Mutations in a minibinder against a Verrucomicrobiales ATP-dependent zinc protease

A phenylalanine on a target loop lies against the binder's middle helix, in a site where hydrophobic patches are bordered by arginines. The target is an ATP-dependent zinc protease from Verrucomicrobiales, possibly a single domain of it, and the binder has 63 residues in three helices. All structures and binding effects here are model predictions, and experiments might show otherwise.

Target sequence: MRRIFKAVPEAVEASSQEAAASLGLPWRGTGMPRLVIGRREWISLPDLGVSPLNAKTDSGARSSSIHAENVTLSEDEKSVRFTTLNHYNEEIACEAPVVRIGKVRSSTGRARRRIFIETTAVLPGGFSWTILVSLANRSEMLCPMLLGRRALSGFFLIDPQGAHLLGQRRHLPGEKK

Starting binder sequence: DESEEIFSMMRQIIARLDAGEKLTAAQQNFFMELVFDLFMRGADEAEAQELQRQFMRKIAKQQ

Here is the predicted structure of the unmutated complex.
């Protein structure tokens, strides 16, 4: 069985009850389960063709990010092409739908565009979900993929001493055993 | 059944977004808890994924 935490704290249950009530919806009872993940987890991004990635879980970041180079928006700005590296340092050409383009000023005052894409993430054991990921140059980072709070909320509890708690990279769908 | 009840709740939340309502962080988290509940029940993965994708797109566009 996957590492499931089945007895969430009472405060989490109370928050869920309150949210349901505020939406005029029934609350379905106790035992809102969570997967326990480490500071690092193997993931696959199958719609991008990127596998495996050694992702960092980061509760201090709101948004997820992925290393991207050679970034080119389509003419209608509905899609973007870029390249990234998987864990084996293989260069992967990717294309993804653009969900949002933001602007961020650097400390030097130069405005930069920040492109957010939508893609599917898959964990060992098969849990998959849609994430929003910003494209960033992470060439100087040891971890080219970061999962932020938006990607983690509702699904996970982080054990900061753990790594690869859901399984090894060979357990990702499509990996050779 | 219980899975269909969960799908109905997800659609009602999406309808609020379509009507222009902004959801609090707790309300957004509640939607994600419903997604995971469906996963744990082994419900129709394709429908759950599509509803989550719609939700995420709509939330992202409100930012």
């Amino acid at each position: 069985m996957r590492r499931i935490f089945k007895a969430v704290p009472e405060a989490v249950e109370a928050s869920s009850q309150e949210a349901a009530a505020s939406l005029g919806l029934p609350w379905r009872g106790t035992g809102m389960p969570r997967l326990v993940i480490g500071r690092r987890e193997w993931i696959s991004l199958p719609d991008l063709g990127v596998s495996p990635l050694n992702a960092k879980t980061d509760s201090g970041a709101r948004s997820s990010s992925i290393h991207a180079e050679n970034v080119t928006l389509s003419e209608d700005e509905k899609s973007v092409r870029f390249t990234t590296l998987n864990h084996y340092n293989e260069e992967i050409a990717c294309e993804a739908p653009v969900v949002r383009i933001g602007k961020v000023r650097s400390s030097t005052g130069r405005a930069r565009r920040r492109i957010f894409i939508e893609t599917t993430a898959v964990l060992p054991g098969g849990f998959s979900w849609t994430i929003l990921v910003s494209l960033a140059n992470r060439s100087e980072m040891l971890c080219p993929m970061l999962l932020g709070r938006r990607a983690l909320s509702g699904f996970f509890l982080i054990d900061p001493q753990g790594a690869h708690l859901l399984g090894q990279r060979r357990h990702l769908p499509g990996e050779k055993k | 059944d219980e899975s269909e009840e969960i799908f109905s709740m997800m659609r009602q939340i999406i309808a609020r977004l379509d009507a222009g309502e902004k959801l609090t962080a707790a309300q957004q988290n509640f939607f994600m808890e419903l997604v995971f509940d469906l996963f744990m029940r082994g419900a129709d993965e394709a429908e759950a994924q599509e509803l989550q994708r719609q939700f995420m797109r709509k939330i992202a566009k409100q930012q």

That phenylalanine is target Phe155, initially contacted by binder Met32, Val35 and Phe36. Each step mutates the working design, the best binder so far, and is compared with it.

Step 1. L23F+V35L is inferior by the score. The binder's loop residue Leu23 only grazes target Leu23, whereas Phe23 packs against it. In helix 2, Leu35 retains the contact of Val35 with target Phe155. Elsewhere, new contacts form with target Phe5 and Arg150, while binder Gln12 loses target Leu25 and binder Phe36 loses target Pro33. These mixed changes give no clear explanation, and the starting sequence remains the working design.

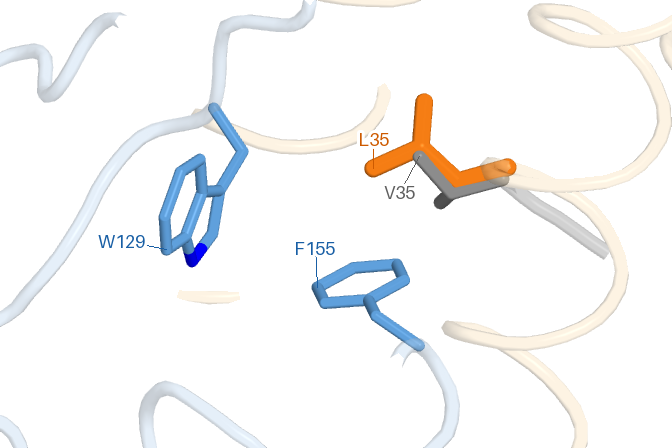
V35L near target Trp129 and Phe155, with the old side chain in gray, the new one in orange and target residues in blue. Dashes in these pictures mark polar contacts in a single prediction; only those that persist from model to model count as bonds in the text.

Step 2. F36E+K61E is predicted to be severely damaging and is discarded. Binder Phe36, in helix 2, had packed against target Pro33, Arg34, Leu35, Phe127 and Phe155, while Lys61 in helix 3 scarcely reached target Val99. The variant cannot be placed with confidence. A carboxylate in that largely nonpolar pocket is the likelier cause, although neither mutation is tested alone.

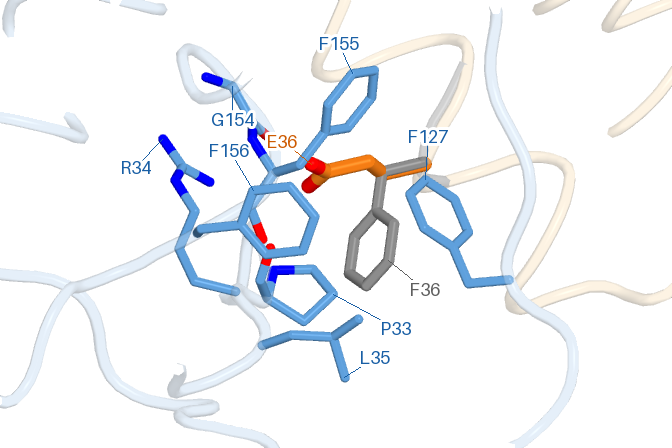
F36E overlaid on the earlier design's pose, with target Pro33, Arg34, Leu35, Phe127 and Phe155.

Step 3. With F30Y+R53K, predicted binding is essentially unchanged. Binder Phe30, in helix 2, rests on target Ala19, Ala20 and Leu23. Tyr30 keeps Ala20, reaches Trp27 and hydrogen-bonds to the backbone of Pro26 and Arg28. In helix 3, Lys53 gives up the salt bridge from Arg53 to target Glu118 and lies against target Thr130. Gains and losses may cancel, and neither mutation is kept.

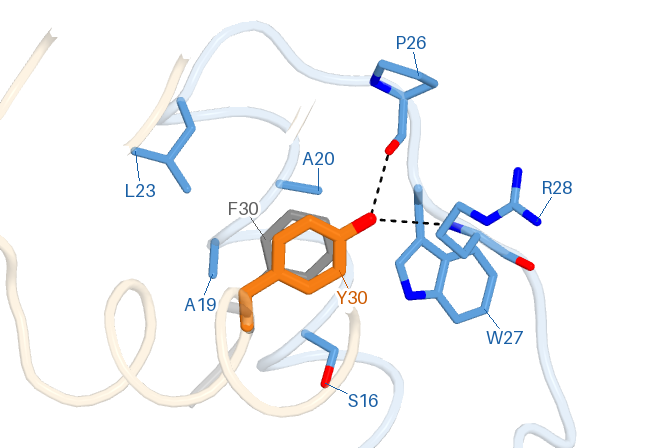
F30Y among target Ala19, Ala20, Leu23, Pro26, Trp27 and Arg28.

Step 4. I13V+F30A is far inferior by the score. Binder Ile13, in helix 1, had covered target Leu23 and Leu25, and binder Phe30 had also touched that Leu23. No reliable binding arrangement emerges with the smaller side chains. Both mutations strip nonpolar bulk from the same patch, plausibly leaving it underpacked, and the working design stands.

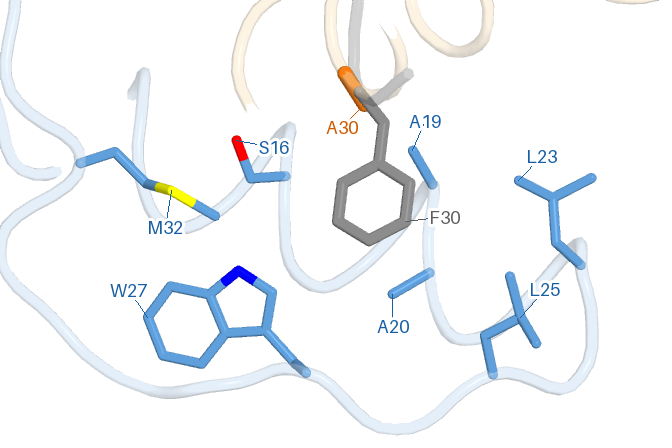
F30A superimposed on the earlier design's pose, near target Ala19, Ala20, Leu23 and Leu25.

Step 5. N29T+Q63D is predicted to be advantageous. In helix 2, Thr29 packs against target Ser153, replacing a hydrogen bond from Asn29 to the backbone of target Gly154. At the binder's C-terminus, Gln63 had simply rested on target Arg100. Asp63 keeps that contact and adds salt bridges to target Arg62 and Arg150. An acid suits this arginine cluster, though Thr29 may share the credit. Both mutations enter the working design.

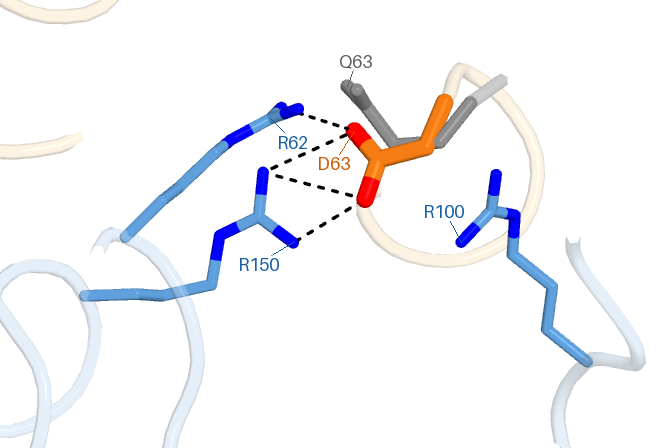
Q63D beside target Arg62, Arg100 and Arg150.

Step 6. Predicted binding is sharply reduced by E33S+D63S. Binder Glu33, in helix 2, had a hydrogen bond to target Ser16, a salt bridge to Arg34 and contact with Gly154. Ser33 hardly reaches the target, and Ser63 forfeits the salt bridges of Asp63 to target Arg62 and Arg150. Removing two acids from a basic surface is a plausible cause, but their shares cannot be separated here. The pair is dropped.

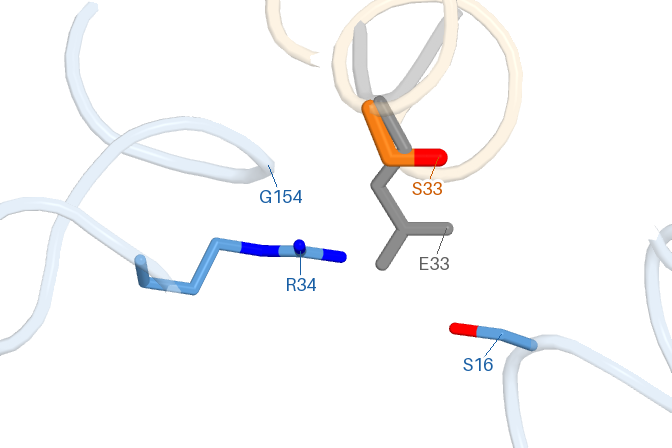
E33S with target Ser16, Arg34 and Gly154.

Step 7. I6E+F36H scores as markedly inferior. Binder Ile6, in helix 1, had leaned on target Arg28, and binder Phe36 on target Phe5, Phe127 and Phe155. The model offers no dependable placement for this variant. Histidine retains a ring but may be too small and polar for those aromatic neighbors, while Glu6 could also contribute. Neither is retained.

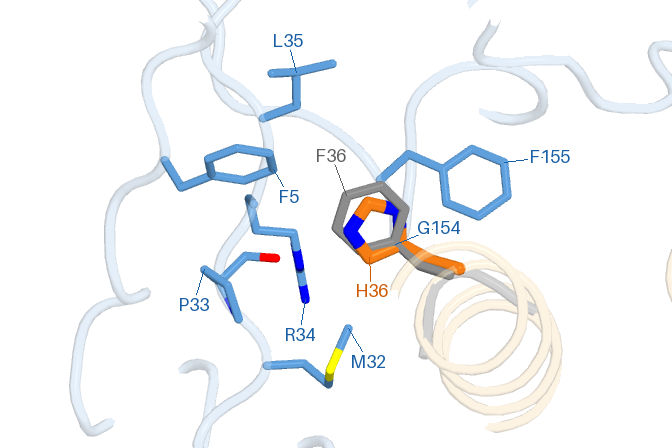
F36H laid onto the earlier design's pose, near target Phe5, Met32, Pro33, Leu35 and Phe155.

Step 8. E33A+R41I is predicted to be strongly damaging. Binder Ala33 touches target Met32 but lacks the bonds of Glu33 to target Ser16 and Arg34. Further along helix 2, Ile41 removes a positive charge near target Arg28 and makes no lasting contact. Binder Gln49 and Gln52 also lose contacts with target Ser128 and Thr130. Any relief of repulsion seems to be outweighed, and the variant is set aside.

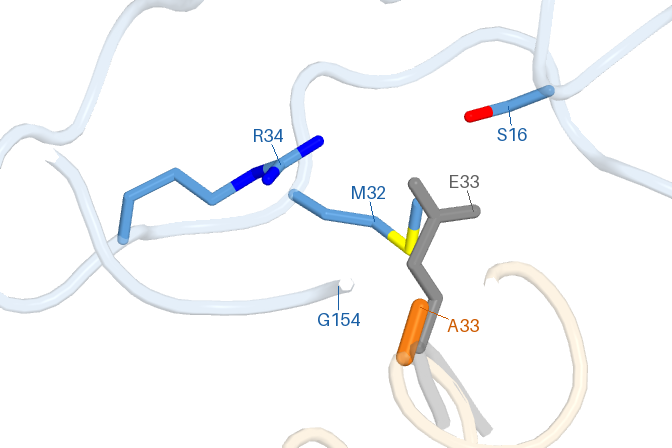
E33A near target Ser16, Met32, Arg34 and Gly154.

Step 9. For R16H+D63Q, predicted binding is greatly reduced. In helix 1, His16 preserves both the packing and the backbone hydrogen bond of Arg16 with target Leu23. Returning to Gln63 removes the salt bridges to target Arg62 and Arg150, which again suggests a role for the terminal acid. However, binder Glu2, Ile6 and Met9 also lose target Arg28, so the cause may be shared. The working design is kept.

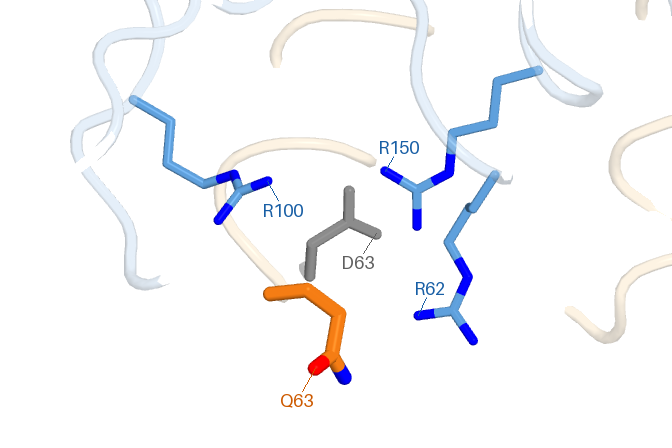
D63Q facing target Arg62, Arg100 and Arg150.

Step 10. A25E+F36Y is superior by the score. Binder Ala25, early in helix 2, has no stable partner, whereas Glu25 forms a salt bridge with target Arg149. Tyr36 keeps the contacts of Phe36 with target Phe127 and Phe155, exchanges Phe5 for Met32, Pro33 and Arg34, and hydrogen-bonds to the backbone of Pro33 and Leu35. Tyrosine thus offers both a large ring and a hydroxyl for the pocket's polar edge. Either mutation could drive the gain, and both are carried forward.

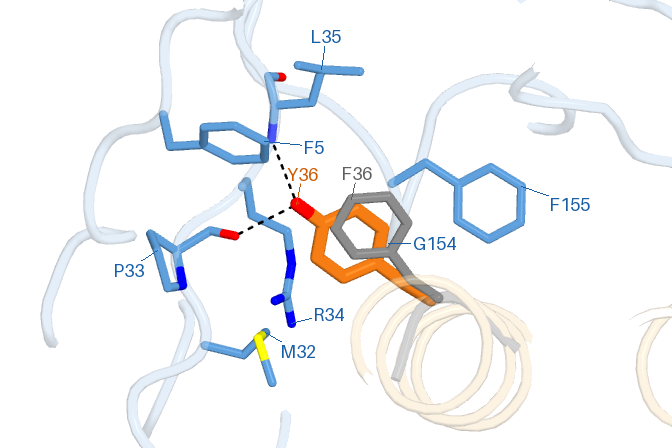
F36Y among target Phe5, Met32, Pro33, Arg34, Leu35 and Phe155.

Step 11. E33S+Q52N is predicted to be tolerated, with little net change. Binder Ser33 again loses the bonds of Glu33 to target Ser16 and Arg34. In helix 3, Asn52 reproduces the packing and backbone hydrogen bond of Gln52 with target Thr130. Glu33 therefore appears dispensable in this background. The loss in step 6 may owe more to D63S, or Glu25 and Tyr36 may now compensate. The pair is not adopted.

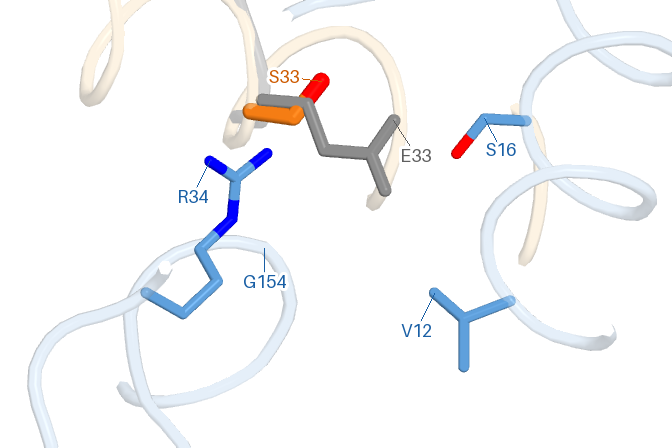
E33S alongside target Val12, Ser16, Arg34 and Gly154.

Step 12. M32N improves predicted binding. Binder Met32, in helix 2, had packed only against target Phe155. Asn32 keeps that contact, adds target Gly154 and hydrogen-bonds to the backbone of target Ser153, and binder Thr29 gains a hydrogen bond to the same serine. A short amide seems well matched to this loop's backbone. The improvement belongs to this single mutation, which joins the working design.

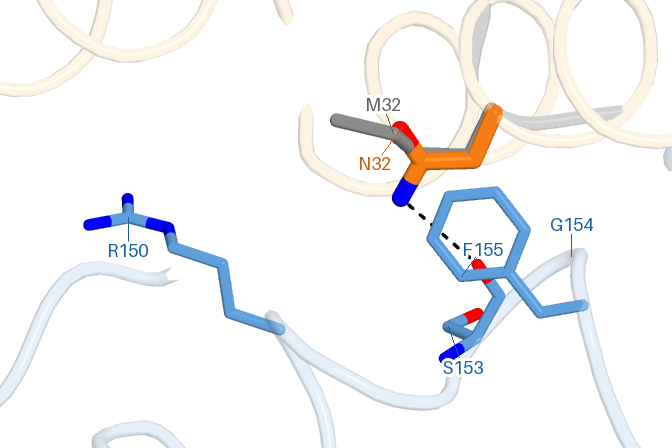
M32N against target Arg150, Ser153, Gly154 and Phe155.

Step 13. The score places A26H+E45D as inferior. Binder Ala26, in helix 2, skims target Ser15 and Ala19, and His26 skims only Ala19. Neither Glu45 nor Asp45 in helix 3 holds a target contact. Elsewhere, binder Tyr36 gains packing while binder Glu2 loses its salt bridge to target Arg28. The local contacts do not account for the decline, and the mutations are left out.

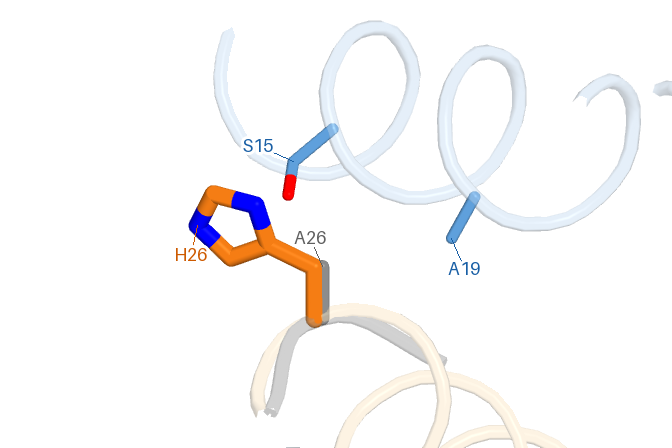
A26H next to target Ser15 and Ala19.

Step 14. E5A+Y36D is predicted to be highly damaging. In helix 1, Ala5 removes the salt bridge from Glu5 to target Arg28. Binder Asp36 touches only target Phe155, abandoning the backbone hydrogen bonds of Tyr36 and its packing on target Met32, Arg34 and Phe127. As in steps 2 and 7, the pocket seems to need a large, mostly nonpolar ring, although a second mutation is present each time. The working design is retained.

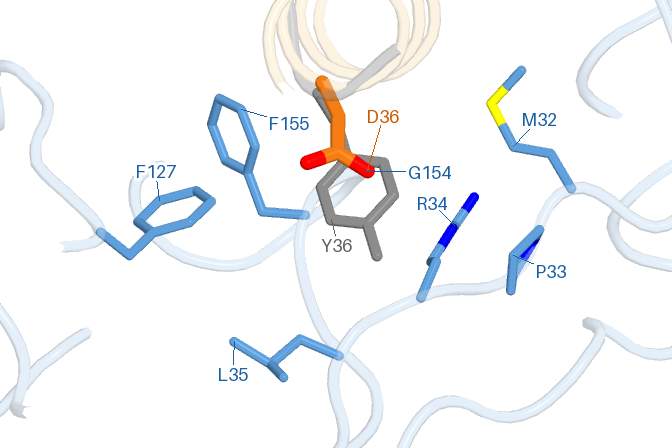
Y36D with target Met32, Pro33, Arg34, Leu35, Phe127 and Phe155.

Step 15. Predicted binding is much reduced with R41M+Q49H, and the pair is rejected. Binder Arg41 had sat near target Arg28, and Gln49 in helix 3 had hydrogen-bonded to the backbone of target Ser128. The variant's position on the target is uncertain, so no new contacts can be assigned. As in step 8, a hydrophobic replacement for Arg41 accompanies a large loss. The arginine may have a role its contacts do not show, or the accompanying mutations may be responsible.

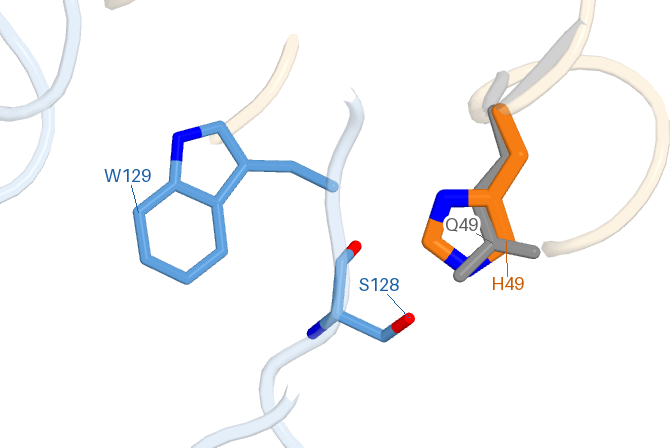
Q49H overlaid on the earlier design's pose, with target Ser128 and Trp129.

Step 16. R16K+Q28E is about level by the score. Binder Lys16 maintains the packing and backbone hydrogen bond of Arg16 with target Leu23. In helix 2, Glu28 replaces the hydrogen bond from Gln28 to target Arg150 with salt bridges to Arg62 and Arg150. Binder Asp63 already pairs with these arginines, so a second acid may add little. Neither mutation is taken up.

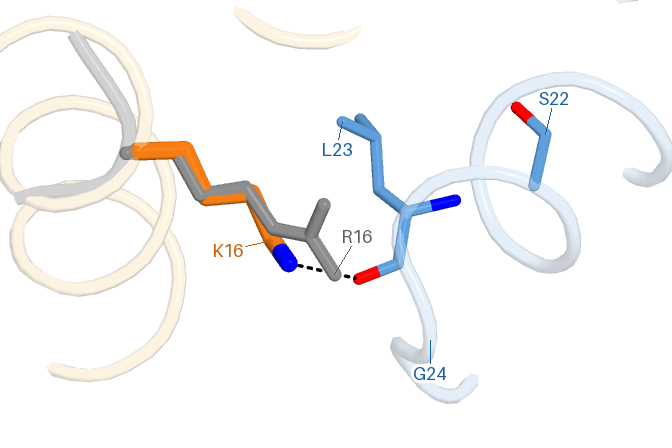
R16K near target Ser22, Leu23 and Gly24.

Step 17. N32D+E33D is substantially inferior by the score. Binder Asp32 gains a salt bridge to target Arg150 and stays on Phe155, but loses Gly154 and the bond to the Ser153 backbone. Unlike asparagine, its carboxylate cannot donate a hydrogen bond. Binder Asp33 bonds to target Arg34 in place of the contacts of Glu33 with Ser16 and Gly154. Binder Glu2, Gln49 and Gln52 lose contacts too. The new salt bridges apparently fail to compensate, and the pair is discarded.

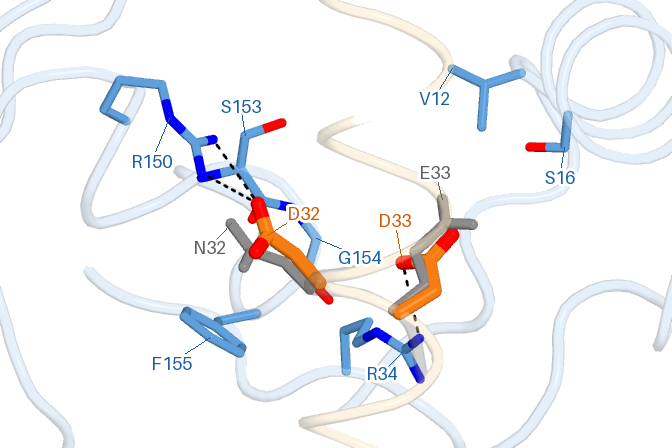
N32D+E33D with target Ser16, Arg34, Arg150, Ser153, Gly154 and Phe155.

Step 18. Q12I+R16K leaves predicted binding about the same. In helix 1, Ile12 packs on target Leu25 as Gln12 does. Binder Lys16 still lies against target Leu23, this time without the backbone hydrogen bond of Arg16. This edge of the interface seems to accept modest changes when packing is preserved. The working design does not change.

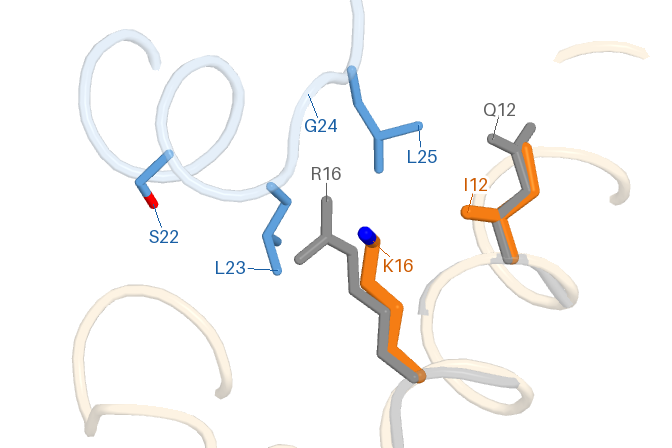
Q12I+R16K beside target Ser22, Leu23, Gly24 and Leu25.

The best design overall is the one from step 12, carrying A25E+N29T+M32N+F36Y+Q63D. It is far superior to the start by the score, and its interface is predicted with confidence.

Final binder sequence: DESEEIFSMMRQIIARLDAGEKLTEAQQTFFNELVYDLFMRGADEAEAQELQRQFMRKIAKQD

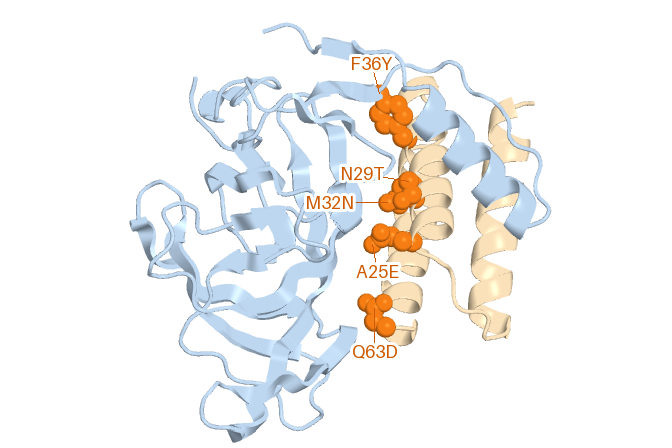
The final complex, with the target in pale blue, the binder in pale orange and side chains that differ from the start as orange spheres.

The predictions favor a binder anchored by helix 2. Position 36 calls for a large aromatic against target Phe127 and Phe155, with tyrosine also reaching the backbone of target Pro33 and Leu35. Binder Ile13 and a ring at position 30 cover the patch around target Ala20, Leu23 and Leu25. The loop from target Ser153 to Phe155 favors asparagine at binder position 32, the only gain traced to one mutation, with Thr29 alongside.

At the rim, the favored design sets acids against target arginines: Glu25 at Arg149, Asp63 at Arg62 and Arg150, and Glu2 and Glu5 at Arg28. Helix 3 adds hydrogen bonds from Gln49 and Gln52 to the target strand backbone, and salt bridges from Arg53 and Arg57 to target Glu118.

Although the evidence comes from paired mutations, the predictions argue against acids or histidine at binder position 36, shrinking positions 13 and 30 together, neutralizing Asp63, replacing Arg41 with a hydrophobic residue and placing aspartates at both 32 and 33. An added salt bridge does not by itself ensure better predicted binding.